# Substitutions in a minibinder against a bacterial Fic family protein

The surface that the binder covers on its target, a bacterial Fic family protein, is formed by several helices and their neighbouring loops. It is largely hydrophobic, with some charged side chains around it. The binder is a helical protein of 80 residues.

Target sequence: MTNHVEAFDHNGKSLGVIFETASPFDTPKDMAALLTWTRMQLKEKELHPLLTISVFIVHFLAIHPFQDGNGRLSRVLTNLLLLKTGYLYVPYSSLESVIEKNKDNYYLALRRTQSSFKFEHPDYTPWLTFFLKTLDAQKEMLARKIERENVFTKLPRLSRQVIKSN

Starting binder: MKINPFSPESAEIIPNGNDEELDKFFKEVAEELLEKYEKGEKLSRETLDDAKALGLLAIILGFPEPGQKILEIVKKLEKQ

Predicted starting complex, target first:
Amino acid sequence: MTNHVEAFDHNGKSLGVIFETASPFDTPKDMAALLTWTRMQLKEKELHPLLTISVFIVHFLAIHPFQDGNGRLSRVLTNLLLLKTGYLYVPYSSLESVIEKNKDNYYLALRRTQSSFKFEHPDYTPWLTFFLKTLDAQKEMLARKIERENVFTKLPRLSRQVIKSN
Amino acid sequence: MKINPFSPESAEIIPNGNDEELDKFFKEVAEELLEKYEKGEKLSRETLDDAKALGLLAIILGFPEPGQKILEIVKKLEKQ
Repeated sequence: MTNHVEAFDHNGKSLGVIFETASPFDTPKDMAALLTWTRMQLKEKELHPLLTISVFIVHFLAIHPFQDGNGRLSRVLTNLLLLKTGYLYVPYSSLESVIEKNKDNYYLALRRTQSSFKFEHPDYTPWLTFFLKTLDAQKEMLARKIERENVFTKLPRLSRQVIKSN
Repeated sequence: MKINPFSPESAEIIPNGNDEELDKFFKEVAEELLEKYEKGEKLSRETLDDAKALGLLAIILGFPEPGQKILEIVKKLEKQ
């Protein structure tokens, strides 16, 4: 029975098999464990949601469950998880763009954390630090865009020129 | 604090109950994807990746049945 994975509800009752013989993942057991852990953390909120999302993403990329597109998929999923957990600014800014501008630091942070998975106490600090800095840059970029647009669209043309010169 | 999804403590994670609106939403996504597959509709890589993300999100949020269905249909769409 190595070709399926079973899910359980909060009462321990089986919800049935989530993955059959033709699992959509290359590594179905590792993905099932990660997905289950992530669900529990987001429901119980023992960890801050940003920490939970950060840990999910670094493990998702290490597991590499699909043949192609895991990097882009992880960034789309990051945006969806951020939105679902209350970070409503996400649809209005580009996480992809921030990561592209910091590509060397992105891969370095991933590698440093992922290479620690072989140890008894993995070190999530390099990845978490990069992840939080990236989200802060994403939020700040959106905030500046909103401020500039509000200033230009709500003020008379002459007042816009004065404010713009500051 | 130890943050490791693969630790023995993490193996006992049990999902909590479902939100009926989210369950309906994910089922509708699966139905829309199935209709596109049955029509032979060609989807971009970007759309297929977005659908995969929704499938994973559904499983994470406690809707494994529609989430798995989304992922299975996307795999079929990729092959046509």

All structures and outcomes described here are computed, and none has been measured in an experiment. Each candidate is built from the best design so far, called the reference, and compared with it. Substituted residues always belong to the binder.

## Proline in place of Ile13

Ile13, in the binder's first helix, has no persistent contact with the target. With proline here, predicted affinity is essentially unchanged, and the starting design remains the reference. The binder shifts in the model, but the proline also makes no lasting contact, which probably explains the tolerance.

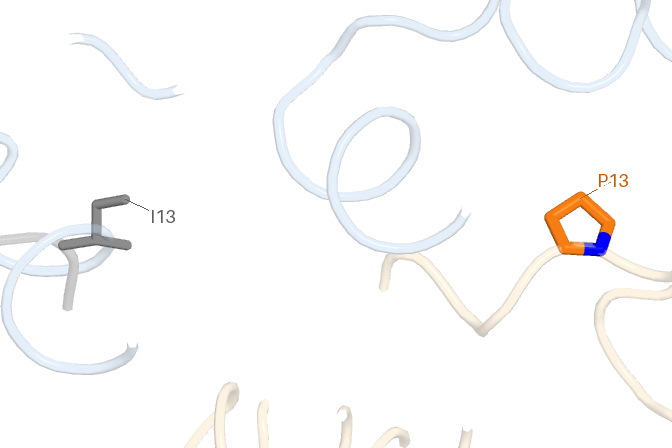
Proline in place of Ile13, with the old binder laid onto the new pose, the old side chain gray and the new one orange; target residues, blue in these close-ups, are too distant to be drawn. Only one of the repeated predictions is pictured each time, with dashes for its possible hydrogen bonds; the discussion ignores those that don't recur across predictions.

## Phenylalanine in place of Ile60 and alanine in place of Pro64

Ile60, in helix 3, rests against the target's Leu35, Thr38, Phe56 and Leu81, while Pro64, in helix 4, touches its Ala7 and Leu15. The pair brings a large predicted loss and is discarded. The binder can no longer be placed reliably. An aromatic ring may be too bulky for position 60, although the removal of the proline could also be responsible.

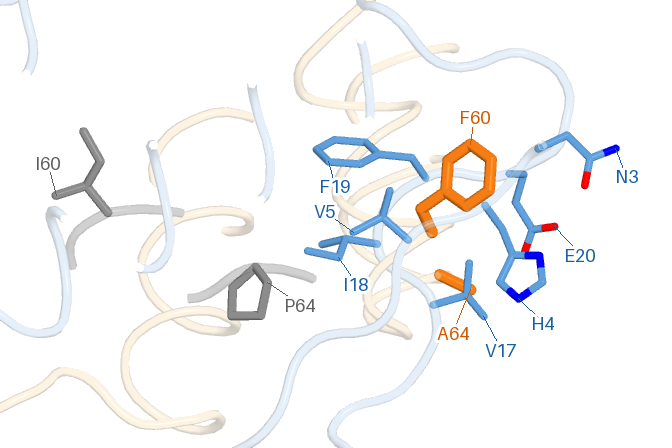
Phenylalanine at 60 and alanine at 64, laid onto the earlier pose, with target residues Asn3 to Val5 and Val17 to Glu20.

## Aspartate in place of Ser10 and valine in place of Ile14

Neither Ser10 nor Ile14, both in helix 1, is in regular contact with the target. This candidate is predicted to bind about as tightly as the reference, which stays. In a shifted pose, Val14 reaches the target's Lys84 and Asp10 remains free. The binder's Pro64 and Gln68 lose their packing against the target's Leu15 and Ile18, respectively, so gains and losses may cancel.

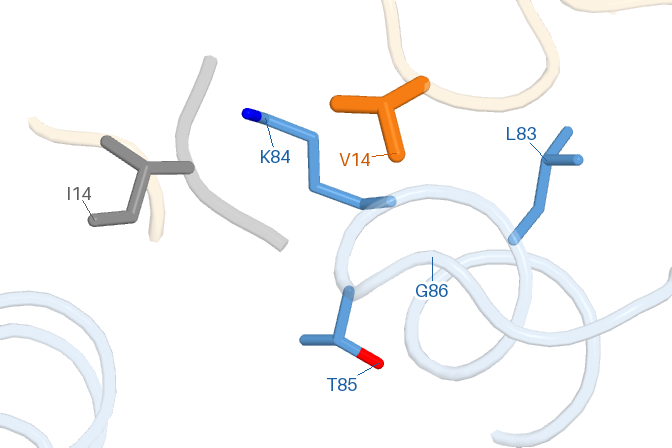
Valine in place of Ile14, with the old binder laid onto the new pose, beside target residues Leu83 to Gly86.

## Alanine in place of Leu56

Leu56 projects from helix 3 into a pocket lined by the target's Phe25, Leu35, Phe60, Phe66 and Leu77. Predicted affinity falls steeply with alanine, and the reference is retained. No dependable pose emerges, presumably because a methyl group leaves this hydrophobic pocket largely empty.

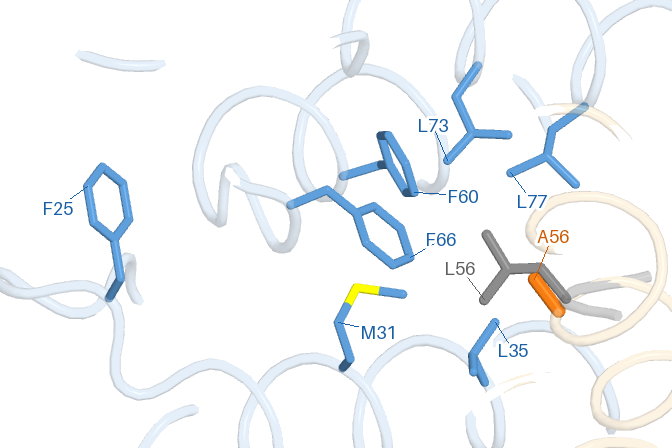
Alanine in place of Leu56, among target residues including Phe25, Leu35, Phe60, Phe66 and Leu77.

## Lysine in place of Asp49

Asp49, in helix 3, forms a salt bridge with the target's Arg72. Lysine is predicted to impair binding severely and is not kept. The complex has no well-defined arrangement, and the likely cause is that charge reversal turns attraction to the arginine into repulsion.

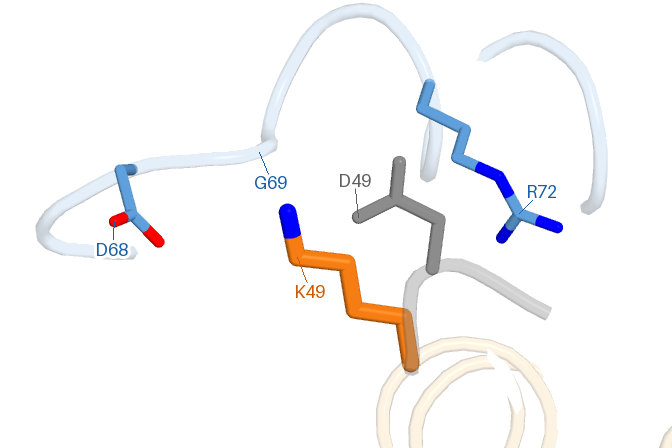
Lysine in place of Asp49, with the target's Asp68, Gly69 and Arg72.

## Asparagine in place of Ala53

Ala53, in helix 3, lies against the target's Val76 and Leu77. The asparagine candidate is predicted to bind far more weakly, so alanine stays. Its placement is uncertain, but a larger, polar side chain would plausibly crowd this close hydrophobic contact and bury an amide without hydrogen-bond partners.

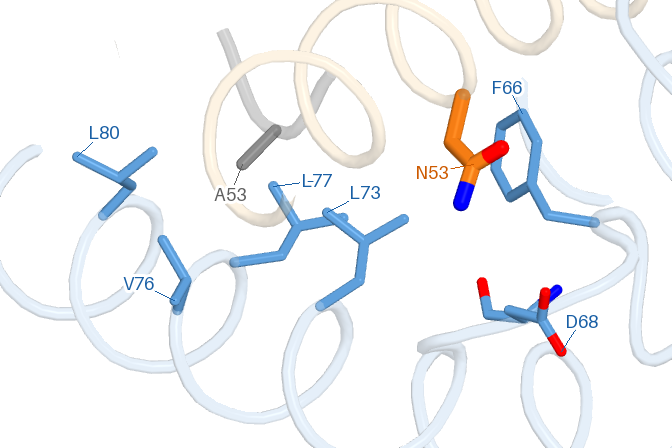
Asparagine in place of Ala53, laid onto the earlier pose, with target residues including Leu73, Val76, Leu77 and Leu80.

## Glutamine in place of Asp50

Like its neighbour in helix 3, Asp50 forms a salt bridge with the target's Arg72. Predicted affinity rises with glutamine, and this candidate becomes the reference.

Gln50 only grazes the target's Val76 and Leu80, and the pose shifts. The binder's Leu56 gains contact with the target's Leu73, while Pro64 leaves the target's Leu15. The binder's Arg45 replaces Glu46 against Arg72, despite bringing like charges together. The contacts do not clearly explain the gain, though a neutral amide may sit more easily than a carboxylate beside hydrophobic residues.

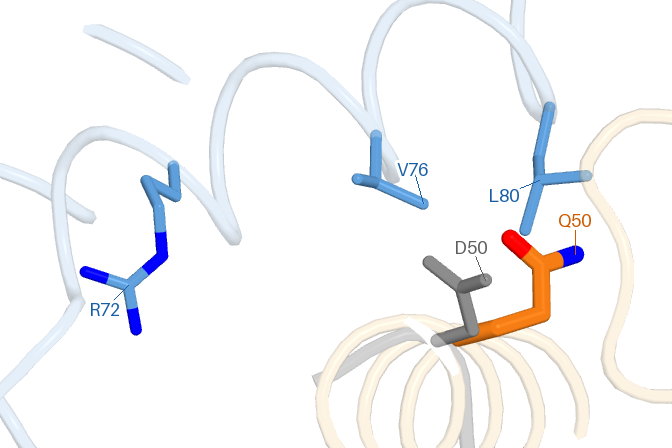
Glutamine in place of Asp50, with the target's Arg72, Val76 and Leu80.

## Valine in place of Ala11

In the reference, Ala11 of helix 1 touches the target's Leu83. Valine gives a predicted loss and is set aside. It meets the same leucine and finds no new partner. Its branched side chain may fit less comfortably, or its lower helix propensity may disturb the binder.

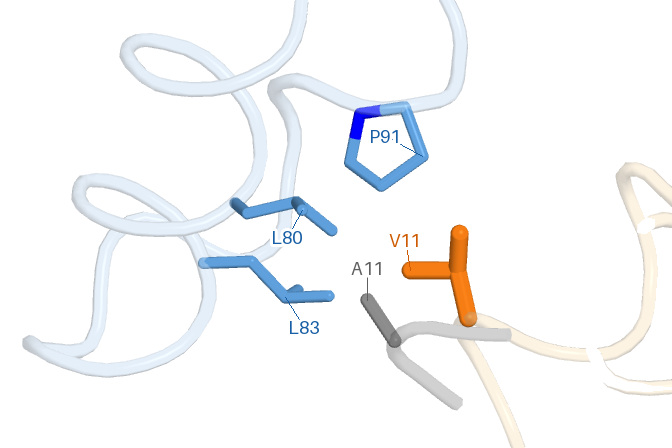
Valine in place of Ala11, with the target's Leu80, Leu83 and Pro91.

## Threonine in place of Ala53

Ala53 still faces the target's Val76 and Leu77. With threonine, predicted affinity drops sharply, and the reference is unchanged. As with asparagine, the model finds no trustworthy pose. Both results suggest a site with little room, although both side chains are also polar, so size and polarity cannot be separated.

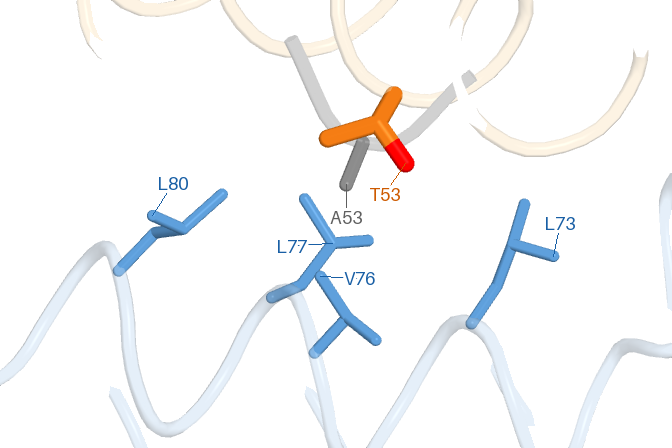
Threonine in place of Ala53, with the target's Leu73, Val76, Leu77 and Leu80.

## Isoleucine in place of Leu56 and arginine in place of Lys75

Leu56 now contacts the target's Phe25, Leu35, Phe60, Leu73 and Leu77, and Lys75, in helix 4, brushes its Ser23. Together the substitutions are predicted to improve binding, and both enter the reference.

Ile56 sits against the target's Phe25, Phe66 and Leu77, and Arg75 donates a hydrogen bond to the backbone of Ser23. The binder's Ile60 loses touch with the target's Leu81. Isoleucine preserves hydrophobic bulk that alanine lacked, and arginine offers more hydrogen-bonding options than lysine, but the gain cannot be assigned to either alone.

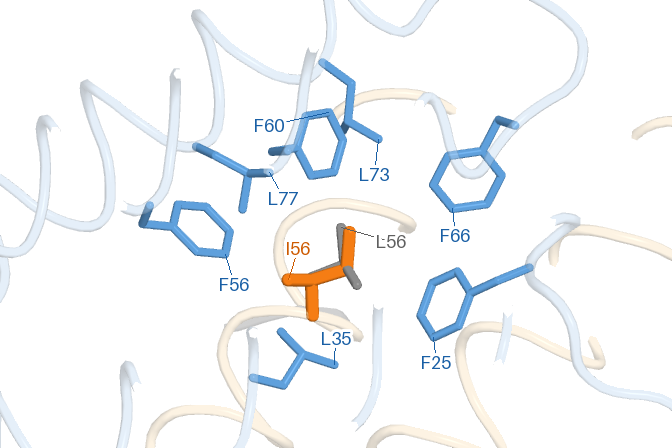
Isoleucine in place of Leu56, among target residues including Phe25, Phe60, Phe66 and Leu77.

## Isoleucine in place of Leu54

Leu54, in helix 3, makes only glancing contact with the target's Leu80. Isoleucine leaves predicted binding about level and is not adopted. Its contact is equally marginal, so side-chain shape probably matters little here. A backbone hydrogen bond from the binder's Pro15 to the target's Lys84 disappears without evident cost.

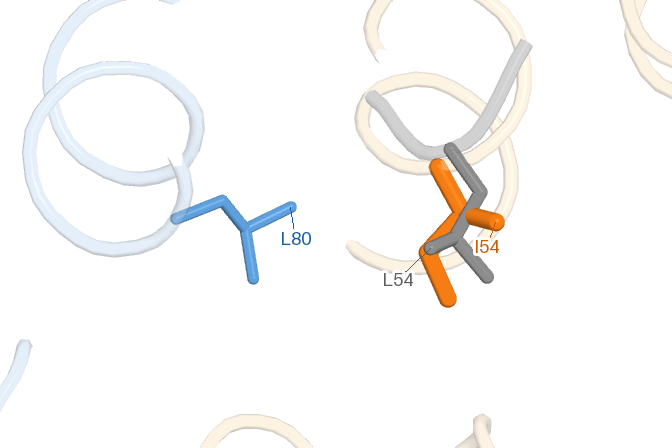
Isoleucine in place of Leu54, beside the target's Leu80.

## Isoleucine in place of Gln68

Gln68, in helix 4, lies along the target's Ile18 and Phe19 and hydrogen-bonds to the backbone of Ile18. There is no appreciable predicted change with isoleucine, and glutamine is retained. Ile68 keeps the packing without the hydrogen bond, suggesting that the bond contributes little or that added hydrophobicity compensates.

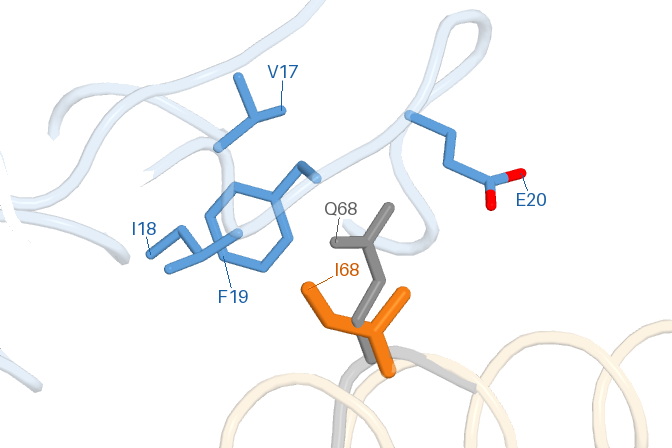
Isoleucine in place of Gln68, with target residues Val17 to Glu20.

## Alanine in place of Pro15

Pro15, in helix 1, makes a backbone hydrogen bond with the target's Lys84. The alanine candidate is predicted to bind more tightly and takes over as the reference.

Ala15 rests on the target's Leu83. In the binder's N-terminal loop, Pro5 and Phe6 gain contact with the target's Leu80, and Phe6 also with Asn79. The hydrogen bonds to Lys84 from binder positions 15 and 16 are lost. Releasing proline's backbone constraint may let this segment settle against the target's hydrophobic helix face.

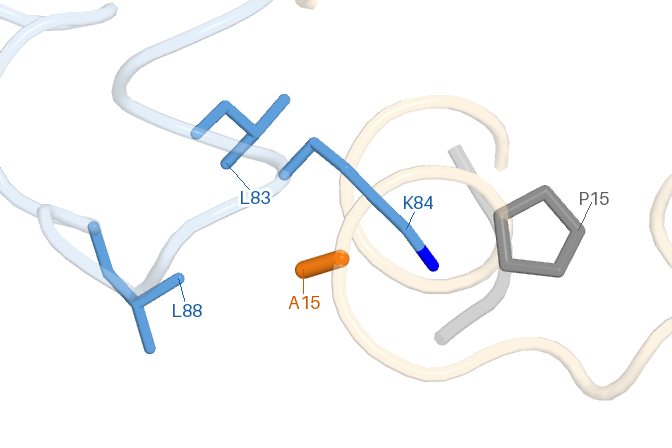
Alanine in place of Pro15, with the old binder laid onto the new pose, near the target's Leu83, Lys84 and Leu88.

## Alanine in place of Pro5

Pro5, in the N-terminal loop, leans on the target's Leu80. Predicted affinity holds steady with alanine, so the reference stands. Ala5 scarcely reaches the leucine, and the binder's Ile59 loses contact with the target's Ile18. Neither contact appears to contribute much.

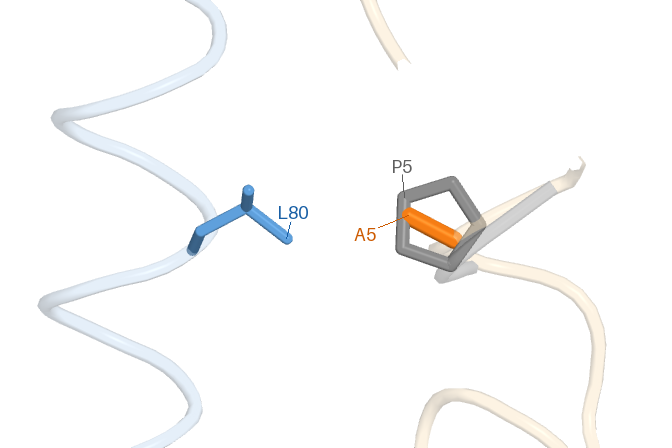
Alanine in place of Pro5, beside the target's Leu80.

## Tyrosine in place of Phe6

Phe6, in the same loop, contacts the target's Val76, Asn79, Leu80 and Pro91. Tyrosine brings neither a predicted gain nor a loss and is not carried forward. It hydrogen-bonds to Asn79 and stays against Pro91, but leaves Val76 and Leu80. The binder's Leu54 closes on Leu80, while Ile59 parts from the target's Ile18. The polar interaction seems merely to offset lost packing.

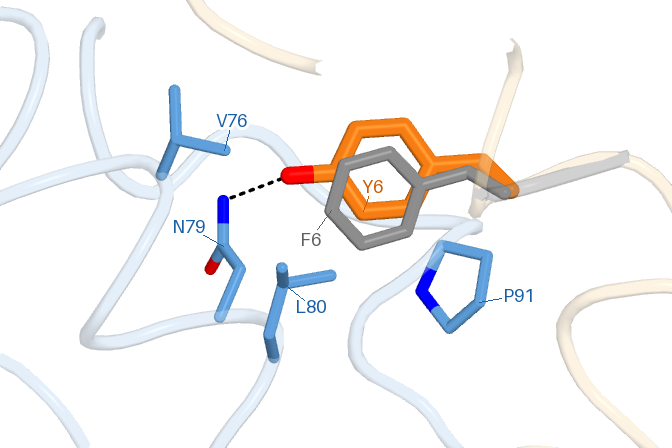
Tyrosine in place of Phe6, with the target's Val76, Asn79, Leu80 and Pro91.

## Valine in place of Ile56

Ile56 occupies the pocket beside the target's Phe25, Phe66 and Leu77. The valine candidate is predicted to bind comparably, and isoleucine remains. Val56 keeps Phe66 and Leu77 but not Phe25, and the binder's Ile59 again loses the target's Ile18. The pocket apparently accepts several branched aliphatic side chains, with alanine falling below the size it needs.

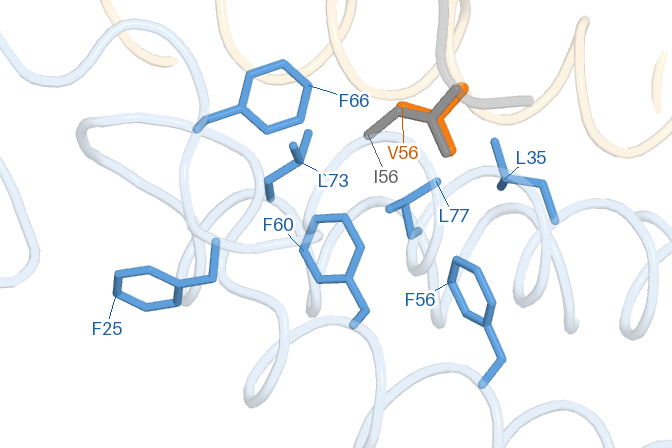
Valine in place of Ile56, among target residues including Phe25, Phe66 and Leu77.

## Methionine in place of Ala15 and tyrosine in place of Ile59

Ala15 touches the target's Leu83, and Ile59, in helix 3, touches its Ile18 and Leu35. The combination makes little difference to predicted affinity, and neither substitution is kept.

Met15 stays on Leu83, while Tyr59 meets the target's Phe19, Phe25 and Leu35. The binder's Phe6 exchanges the target's Pro91 for Leu83, and Leu57 loses the target's Leu80. Both positions seem to have room for larger side chains, although opposing effects could be hidden.

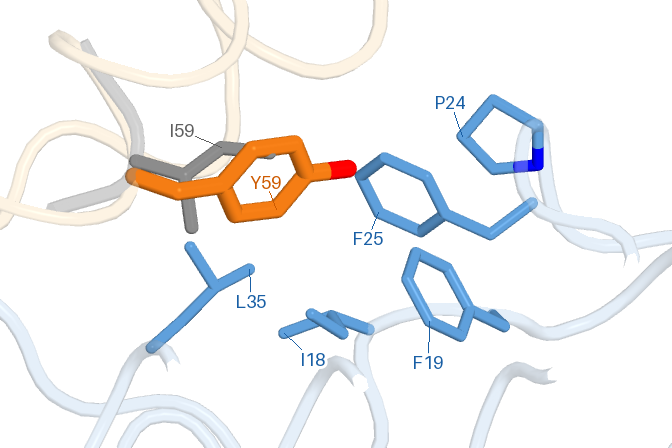
Tyrosine in place of Ile59, with the target's Ile18, Phe19, Pro24, Phe25 and Leu35.

## Leucine in place of Pro5 and methionine in place of Ile59

Pro5 lies against the target's Leu80, and Ile59 against its Ile18 and Leu35. Predicted binding is much the same with this pair, leaving the reference in place. Leu5 maintains the Leu80 contact, though the binder's Phe6 loses it. Met59 reaches the same target residues as tyrosine did, which suggests that extending toward Phe19 and Phe25 redistributes packing without clear benefit.

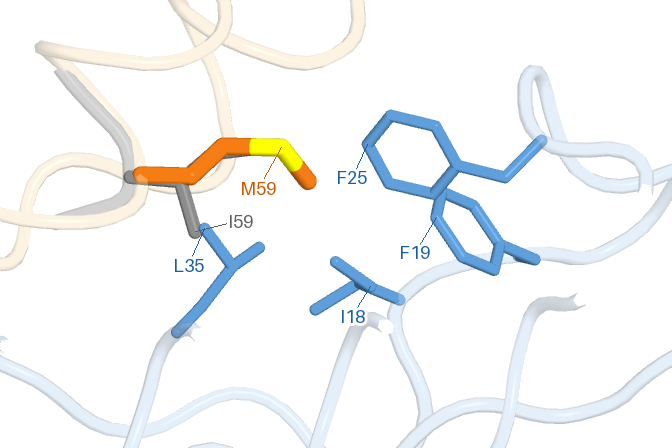
Methionine in place of Ile59, with the target's Ile18, Phe19, Phe25 and Leu35.

## The best design and what the target favors

The best design carries alanine in place of Pro15, glutamine in place of Asp50, isoleucine in place of Leu56 and arginine in place of Lys75. It is predicted to bind far more tightly than the starting design, with a confidently modelled interface.

Final binder: MKINPFSPESAEIIANGNDEELDKFFKEVAEELLEKYEKGEKLSRETLDQAKALGILAIILGFPEPGQKILEIVRKLEKQ

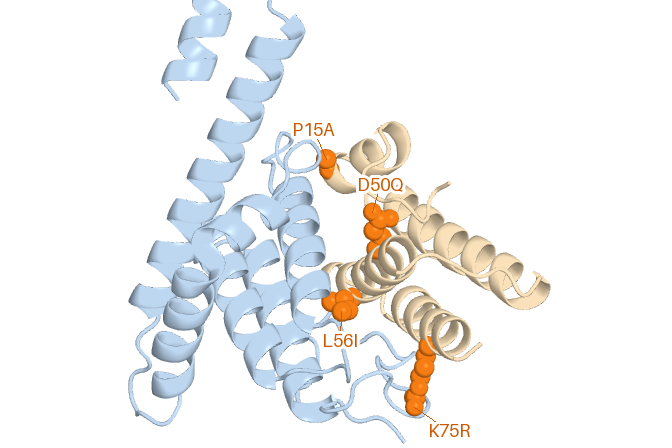
The whole final complex, with the target pale blue, the binder pale orange and the side chains that differ from the start shown as orange spheres.

The predictions favor an interface carried by the binder's helix 3. Position 49 suits an aspartate paired with the target's Arg72, whereas position 50 does better with neutral glutamine. Position 53 favors alanine against the target's Val76 and Leu77. Position 56 calls for a branched aliphatic side chain, at least valine's size, near the target's Phe66 and Leu77. Isoleucine at 60 covers the target's Leu35, Thr38 and Phe56, although that position was never changed alone.

At the margins, the predictions favor alanine at binder positions 11 and 15, against the target's Leu83, and accept either phenylalanine or tyrosine at 6. Binder positions 5, 54, 59 and 68 tolerate the replacements tried. The case for Arg75 is uncertain, since it arrived with Ile56 and its hydrogen bond is not evident in the final model.

The substitutions to avoid, by these predictions, are a positive charge at 49, larger polar side chains at 53, truncation to alanine at 56, valine at 11, a return to proline at 15, and phenylalanine at 60 combined with alanine at 64.